# Antibody substitutions at the surface of a DUF4258 protein

The site on this DUF4258 domain-containing protein, from a Candidatus Pacearchaeota archaeon, posed a mixed chemical problem. Hydrophobic side chains on its strands lay between an acidic loop and a largely polar helix, so a binder had to cover nonpolar surface without stranding nearby charges. All structures and binding changes came from a computer model that assessed predicted interfaces, and none was measured.

Target: MKIILTQHVKEQMEERGISEDEIINTIKYPENTRKIDELYYAQKKTAQGTIEVVYEKQSYIKVITVYPL

Starting antibody Fv: VH: QVQLQESGPGLVKPSETLSLTCTVSGGSIDIHPWSWIRQPPGKGLEWIGYILNPEYAKYNPSLKSRVTISVDTAKNQFSLNLNSVTAADTAVYYCARLDIRVDSSGIYVFVMDVWGQGTPVTVSS VL: DIVMTQSPLSLPVTPGEPASMSCRSSQSLVDSDGNNYLDWYLQKPGQSPQLLIYLVSNRASGVSDRFSGSGSGTNFTLKISRVEAEDVGVYYCMQLLQLPRTFGPGTKVDIK

Backbone model:
């Protein structure tokens, strides 16, 4: 499954100290997932606290935003 | 209490760009998706699109090549630009806030829970 | 695009009586979660639309329990148990299963 990170998300990752591996693991092995309309809100605990990854799912996964909770 | 107010020119010439702004008061623009909807005279509602963040917006395919929705967080505003207008674009334009609702089964949905008053736009020579 | 239709397009009502209107979709509004993705909006004369019911049957905040929604698949119903003068307006159903979001043409409720 291809996962696409936009420039906006890459800037959020640097600003917030969230790694690509943490995003991928949250999408693949979430502790909680909600679907709201066409968007998925996945959560997972990391060493720094819980993060939420918002993504759209089609033939690929487009990561829309990521932030700590 | 959150309030939305549309603003912009009421008259636009054919082939020009329609530009509207929705000003959000009583709440932050950062924590919601935002939508535009229009209603031609004497007709029903047509969904134009919504924006979640500067890099994520979705548009009605019927307008996709001509429409842009954008957000200005510093001004607490979001905007609609519709290029190359014709008489068919004459309508009342509404902005709306999307917010989350959940049912008893734990299903989440975005609803348009707060609407602006609407602003009439006429496309005419 | 999912096409939404509504009947009747004009619904004259008598205060105190029940009223009922229908909404149909060109394809099922059921998602993989088993829920039906249909909302109802009311536009009173001279006003902006307002959310009335979400996800078929859930009343929005402040909406009277005189309103009830039901249905599944492609066929949905909005009922008013006792019509009041303030219920006049155009009732729109909207599907939110997929983009673009699409509205029905509306049922105009008027007092006889």
């Amino acid at each position: 499954m291809k996962i696409i990170l936009t420039q906006h998300v890459k800037e959020q990752m640097e600003e917030r100290g969230i790694s690509e591996d943490e995003i991928i693991n949250t999408i693949k092995y979430p502790e909680n997932t909600r679907k709201i309309d066409e968007l998925y809100y996945a959560q997972k605990k990391t060493a720094q606290g819980t993060i939420e990854v918002v993504y759209e799912k089609q033939s690929y996964i487009k990561v829309i935003t990521v932030y700590p909770l | 209490q959150v309030q939305l107010q549309e603003s912009g020119p009421g008259l636009v010439k054919p082939s020009e760009t329609l530009s509207l702004t929705c000003t959000v008061s009583g709440g932050s623009i950062d924590i919601h998706p935002w939508s535009w909807i229009r209603q031609p005279p004497g007709k029903g509602l047509e969904w134009i699109g919504y924006i979640l963040n500067p890099e994520y917006a979705k548009y009605n395919p019927s307008l996709k090549s001509r429409v842009t929705i954008s957000v200005d967080t510093a001004k607490n505003q979001f905007s609609l630009n519709l290029n190359s207008v014709t008489a068919a674009d004459t309508a009342v334009y509404y902005c709306a806030r999307l917010d989350i609702r959940v049912d008893s089964s734990g299903i989440y949905v975005f609803v348009m829970d707060v609407w602006g008053q609407g602003t009439p736009v006429t496309v005419s020579s | 695009d999912i096409v939404m239709t509504q009947s009747p397009l004009s619904l004259p009502v008598t205060p105190g009586e029940p009223a009922s209107m229908s909404c149909r979709s060109s394809q099922s509004l059921v998602d993989s979660d088993g829920n039906n993705y249909l909302d109802w909006y009311l536009q009173k004369p001279g006003q902006s639309p307002q959310l009335l019911i979400y996800l078929v049957s859930n009343r929005a905040s402040g909406v009277s329990d005189r309103f009830s929604g039901s249905g599944s698949g492609t066929n949905f119903t909005l009922k008013i148990s006792r019509v009041e003068a303030e219920d006049v307006g155009v009732y729109y159903c909207m599907q939110l299963l997929q983009l673009p979001r699409t509205f029905g043409p509306g049922t105009k409720v008027d007092i006889k």

H: and L: mark heavy- and light-chain residues, numbered sequentially along each chain, and unprefixed residues belong to the target. Each mutant was compared with its parent, the best design up to that point.

## CDR-H2 and the light-chain loops

H:Tyr50Gly with L:Asp31Tyr and L:Leu96Tyr ranked lower. In the parent, H:Tyr50 hydrogen-bonded to Glu38 in the acidic loop, while the light-chain residues only grazed Lys35 and Asp37. Glycine could not supply that bond, but the mutant had no reliable pose from which to assign a cause.

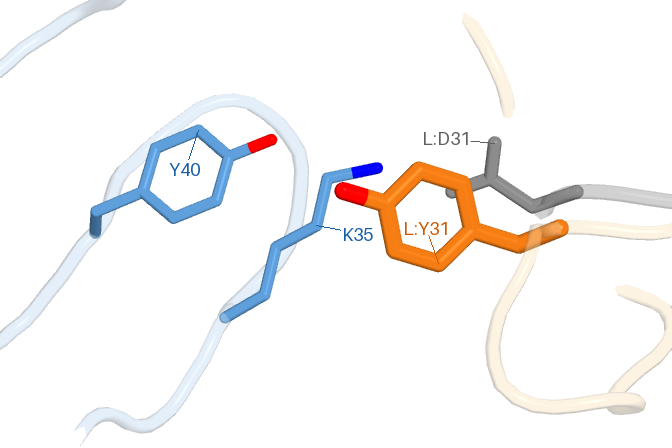
L:Asp31Tyr overlaid on the parent's pose near Lys35 and Tyr40, with the old side chain gray, the new one orange and target residues blue. Each close-up shows one of several predicted models, with close polar atoms joined by dashes; the discussion ignores those that don't recur across predictions.

With H:Tyr50Ser, H:Leu52Asp and H:Asn53Trp, the modelled interface deteriorated sharply. H:Leu52 had packed against Ile64, and H:Asn53 had rested on His8 while bonding to the Ile64 backbone. The mutant could not be placed with confidence, although a carboxylate beside isoleucine and a bulky indole at a small polar position were both plausible liabilities.

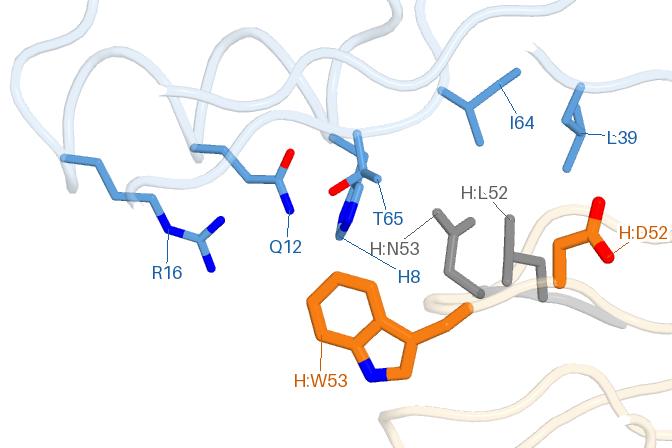
H:Leu52Asp and H:Asn53Trp overlaid on the parent's pose near His8, Gln12 and Ile64.

## CDR-H3 and the Ile36 strand

The pair H:Val109Thr and H:Phe110Leu ranked lower. The valine had brushed Ile36 and the phenylalanine had packed against it. Losing the broad aromatic face may have mattered, but the mutant's pose was too uncertain to tell.

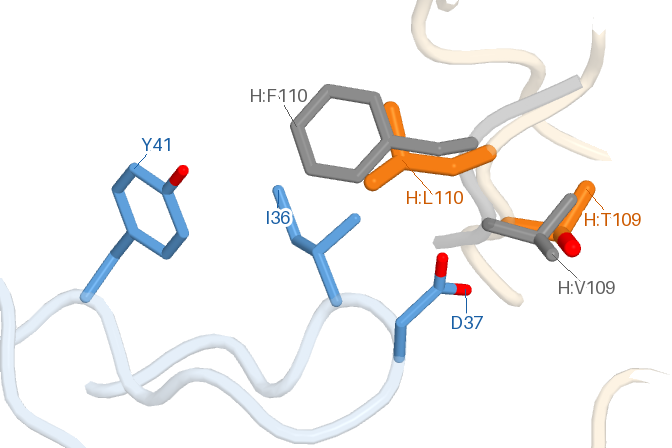
H:Val109Thr and H:Phe110Leu overlaid on the parent's pose near Ile36, Asp37 and Tyr41.

Combining H:Pro33Leu, H:Ala57Thr and H:Phe110Tyr improved the modelled interface. H:Leu33 reached Ile36, which proline had not, and H:Tyr110 packed against Arg34 as well as Ile36. Position 57 remained out of contact. H:Tyr50 switched its bond from Glu38 to Asp37 and H:Lys58 formed a salt bridge with Glu38, while H:Glu55 and H:Tyr56 each lost a hydrogen bond. Fuller coverage of the strand probably helped, and this mutant became the parent.

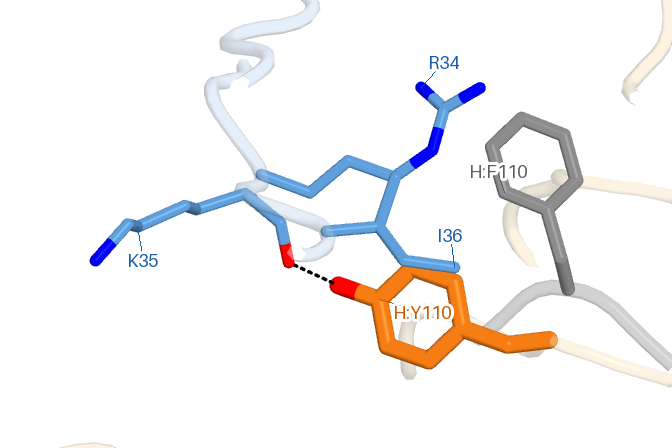
H:Phe110Tyr beside Arg34, Lys35 and Ile36, with the previous binder overlaid on the new pose.

H:Leu98Ile plus H:Tyr110Leu ranked lower. Isoleucine lost the Ile36 contact that H:Leu98 had made, and leucine at 110 kept Ile36 but no longer reached Arg34. Both substitutions preserved hydrophobicity, suggesting that shape and reach also counted.

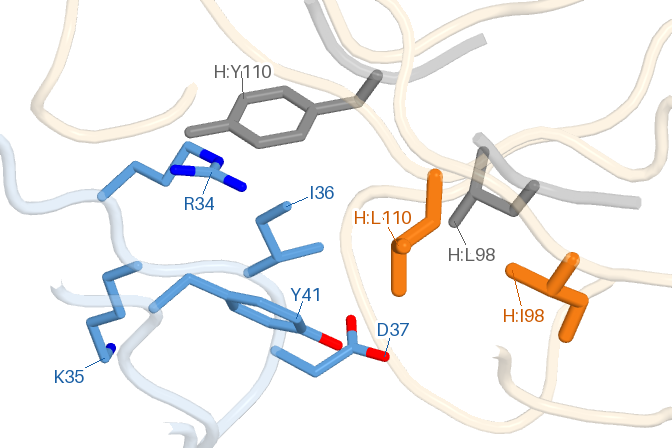
H:Leu98Ile and H:Tyr110Leu near Arg34, Ile36 and Tyr41.

## CDR-H2 between the acidic loop and the helix

The single substitution H:Lys58Asn made the modelled interface deteriorate. The salt bridge to Glu38 gave way to a marginal contact, as expected of a shorter, neutral side chain, and H:Ile31 lost its packing against Tyr67. New hydrogen bonds from H:Tyr108 evidently did not compensate.

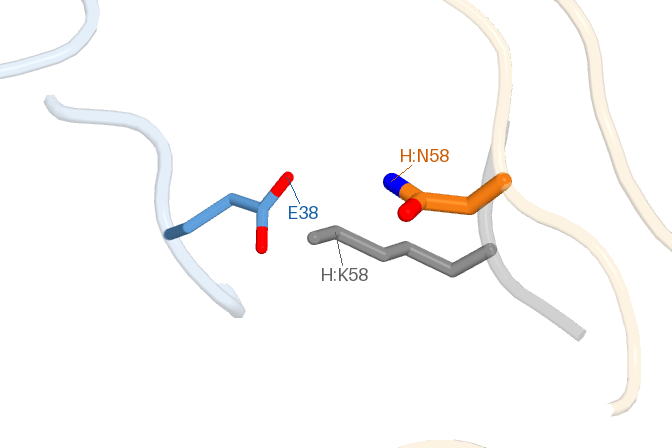
H:Lys58Asn beside Glu38.

A mutant carrying H:Leu33Arg and H:Tyr56Arg ranked far lower. The original residues had covered Ile36 and Leu39, respectively. No dependable pose emerged, but placing two charged groups over hydrophobic side chains was a likely cost.

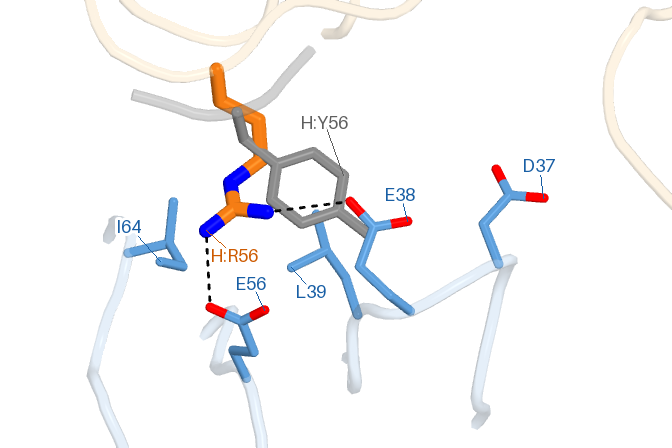
H:Tyr56Arg near Glu38, Leu39, Glu56 and Ile64.

H:Leu52Phe alone ranked lower. Leucine had lightly touched Leu39, Tyr41, Val54 and Ile64, whereas phenylalanine packed against Val54, Ile64 and Thr65. The added contact did not explain the result, though the rigid ring may have fitted less comfortably.

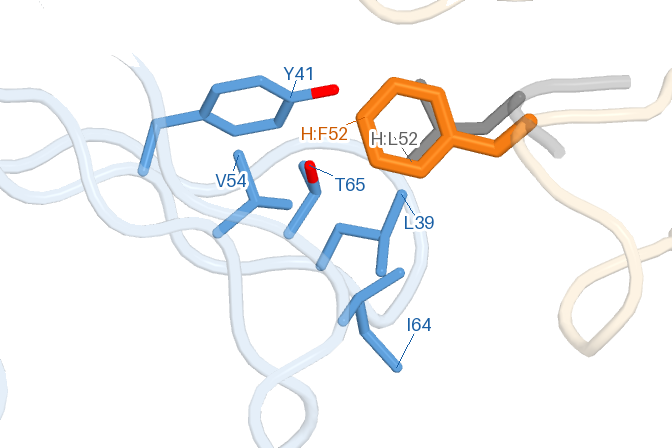
H:Leu52Phe among Leu39, Tyr41, Val54, Ile64 and Thr65.

H:Pro54Lys together with L:Arg101Lys ranked higher. Unlike proline, H:Lys54 lay against His8 on the helix, and neighboring H:Asn53 gained hydrogen bonds to His8 and Gln12 and packing against Thr65. L:Lys101 preserved the salt bridge to Asp37. Removing proline may have let CDR-H2 settle against the helix, although the two substitutions were not separated. Both were carried forward.

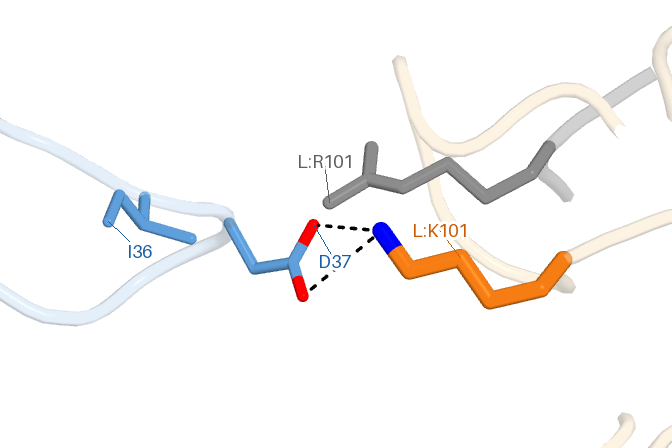
L:Arg101Lys near Ile36 and Asp37.

The modelled interface deteriorated with H:Leu52Phe, H:Asn53Gln and H:Tyr110Leu. Phenylalanine added contact with Leu39, and glutamine kept the bonds to His8 and Gln12 but lost the one to the Ile64 backbone. Leucine at 110 gave up a hydrogen bond to Asp37 and scarcely met Ile36. The salt bridge from H:Asp30 to Arg16 and the bond from H:Glu55 to Thr6 also disappeared, suggesting a poorer fit along the helical side.

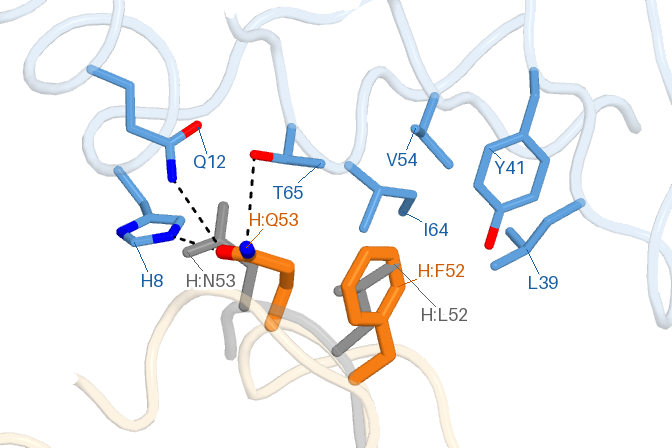
H:Leu52Phe and H:Asn53Gln near His8, Gln12, Ile64 and Thr65.

H:Tyr56Arg, H:Tyr110Phe and L:Lys101Arg together ranked far lower. H:Arg56 formed a salt bridge with Glu56 but abandoned the tyrosine's packing against Leu39 and Ile64. H:Phe110 kept Ile36 and lost the bond to Asp37, while L:Arg101 retained its salt bridge. Both mutants containing H:Arg56 had fallen steeply, implying that nonpolar cover there was worth more than an ion pair.

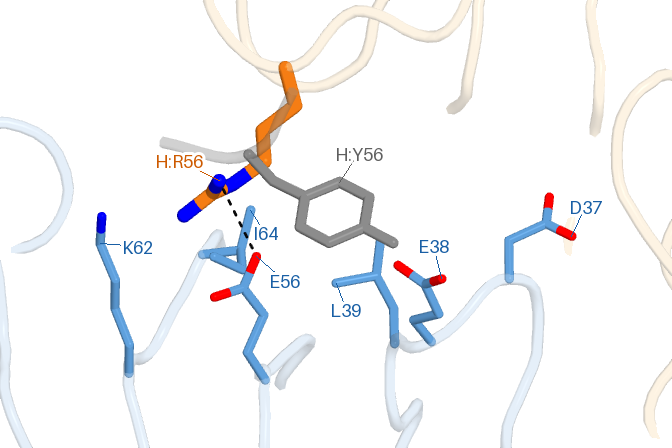
H:Tyr56Arg near Leu39, Glu56 and Ile64.

## The CDR3 loops around Ile36 and Asp37

L:Leu96Pro with L:Leu99Lys ranked lower. L:Lys99 replaced packing against Asp37 with salt bridges to Asp37 and Glu38, but proline lost a faint contact with Asp37, and H:Asp30 parted from Arg16. The added charge may have been redundant at an already paired loop, or proline may have distorted CDR-L3.

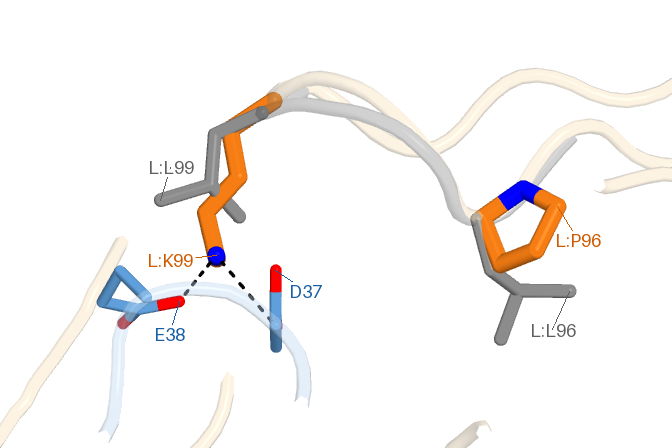
L:Leu96Pro and L:Leu99Lys near Asp37 and Glu38, with the parent overlaid on the mutant's pose.

H:Leu33Pro and H:Ile100Val caused the modelled interface to deteriorate. Position 33 lost light contacts with Leu39 and Tyr41, and valine, one carbon smaller than isoleucine, held Ile36 but not Tyr41. Salt bridges to Arg16 and Lys62 were also lost, consistent with a looser fit overall.

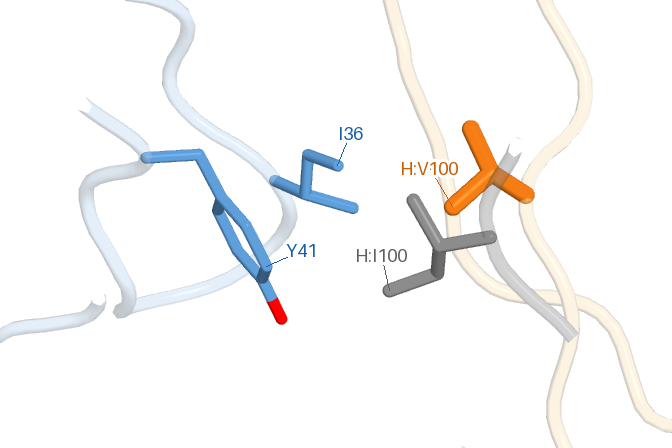
H:Ile100Val beside Ile36 and Tyr41.

When H:Val109Thr was paired with L:Asp33Lys, the modelled interface improved. Threonine gained only a glancing contact with Ile36, and position 33 of the light chain touched the target with neither side chain. H:Tyr110, however, exchanged its bond to Asp37 for bonds to Tyr41 and the Ile36 backbone, and now packed against Asp37, which L:Leu99 no longer did. The benefit may have come from this reseating or from a more favorable charge near the acidic loop. This mutant became the parent.

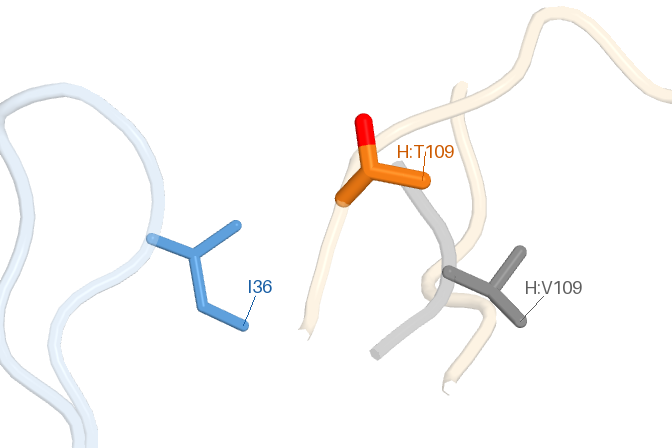
H:Val109Thr beside Ile36, with the previous binder overlaid on the new pose.

## CDR-H1 and the helix-facing residues

H:Trp34Leu ranked higher and was retained. Neither side chain made steady contact with the target, so the contacts offered no explanation. An indirect effect on CDR-H1 was possible.

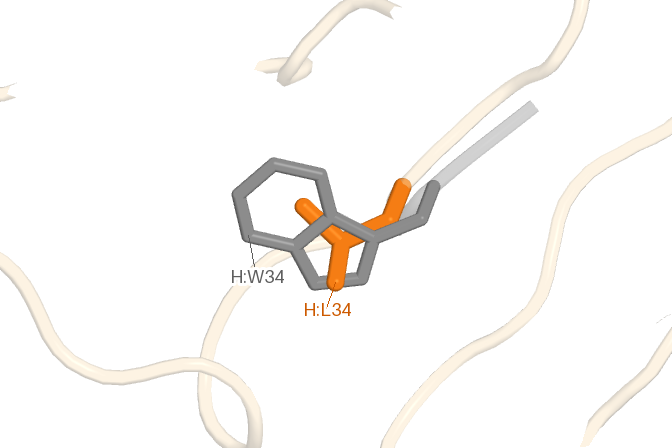
H:Trp34Leu, with no target residue close enough to be drawn.

H:Asn53His combined with H:Tyr108Asn ranked lower. Histidine kept the bonds to Gln12 and the Ile64 backbone but merely packed against His8, and H:Glu55 lost contacts with Thr6, Val9 and Lys62. Asparagine at 108 still met Arg34 but left Ile36. Either disturbance could have accounted for the decline.

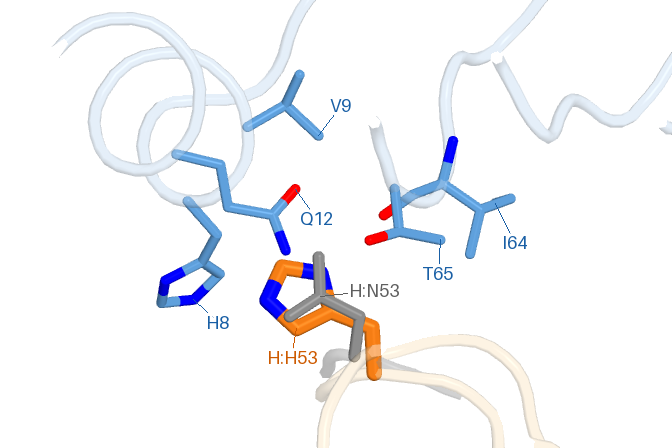
H:Asn53His near His8, Gln12, Ile64 and Thr65.

## Requirements of the site

The best design ranked far higher than the starting antibody and had a confidently predicted interface. It carried H:Pro33Leu, H:Trp34Leu, H:Pro54Lys, H:Ala57Thr, H:Val109Thr, H:Phe110Tyr, L:Asp33Lys and L:Arg101Lys.

Final Fv: VH: QVQLQESGPGLVKPSETLSLTCTVSGGSIDIHLLSWIRQPPGKGLEWIGYILNKEYTKYNPSLKSRVTISVDTAKNQFSLNLNSVTAADTAVYYCARLDIRVDSSGIYTYVMDVWGQGTPVTVSS VL: DIVMTQSPLSLPVTPGEPASMSCRSSQSLVDSKGNNYLDWYLQKPGQSPQLLIYLVSNRASGVSDRFSGSGSGTNFTLKISRVEAEDVGVYYCMQLLQLPKTFGPGTKVDIK

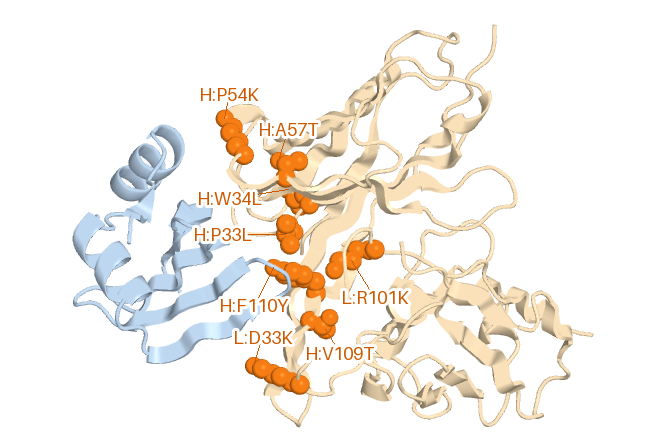
The final complex, with the target pale blue, the binder pale orange and side chains that differ from the start as orange spheres.

The predictions favored hydrophobic cover over two strand patches. H:Ile100, H:Tyr108 and H:Tyr110 surrounded Ile36, with the last also hydrogen-bonding to the strand backbone and Tyr41. H:Leu52 and H:Tyr56 covered Ile64, and H:Tyr56 extended to Leu39.

Around these patches, the model preferred matched polar partners. H:Lys58 and L:Lys101 paired with Glu38 and Asp37, supported by a hydrogen bond from H:Tyr50. On the helical side, the small amide of H:Asn53 linked His8, Gln12 and the Ile64 backbone, while H:Lys54 rested on His8. The carboxylates of H:Asp30 and H:Glu55 met Arg16 and Lys62.

Designs ranked lower with a neutral asparagine at H:58 or phenylalanine at H:52, the only losses traced to single substitutions. Combined mutants also argued against arginine at H:56, leucine at H:110, larger residues at H:53 and smaller ones around Ile36. Extra contacts or salt bridges did not by themselves raise predicted binding, particularly when existing packing was given up.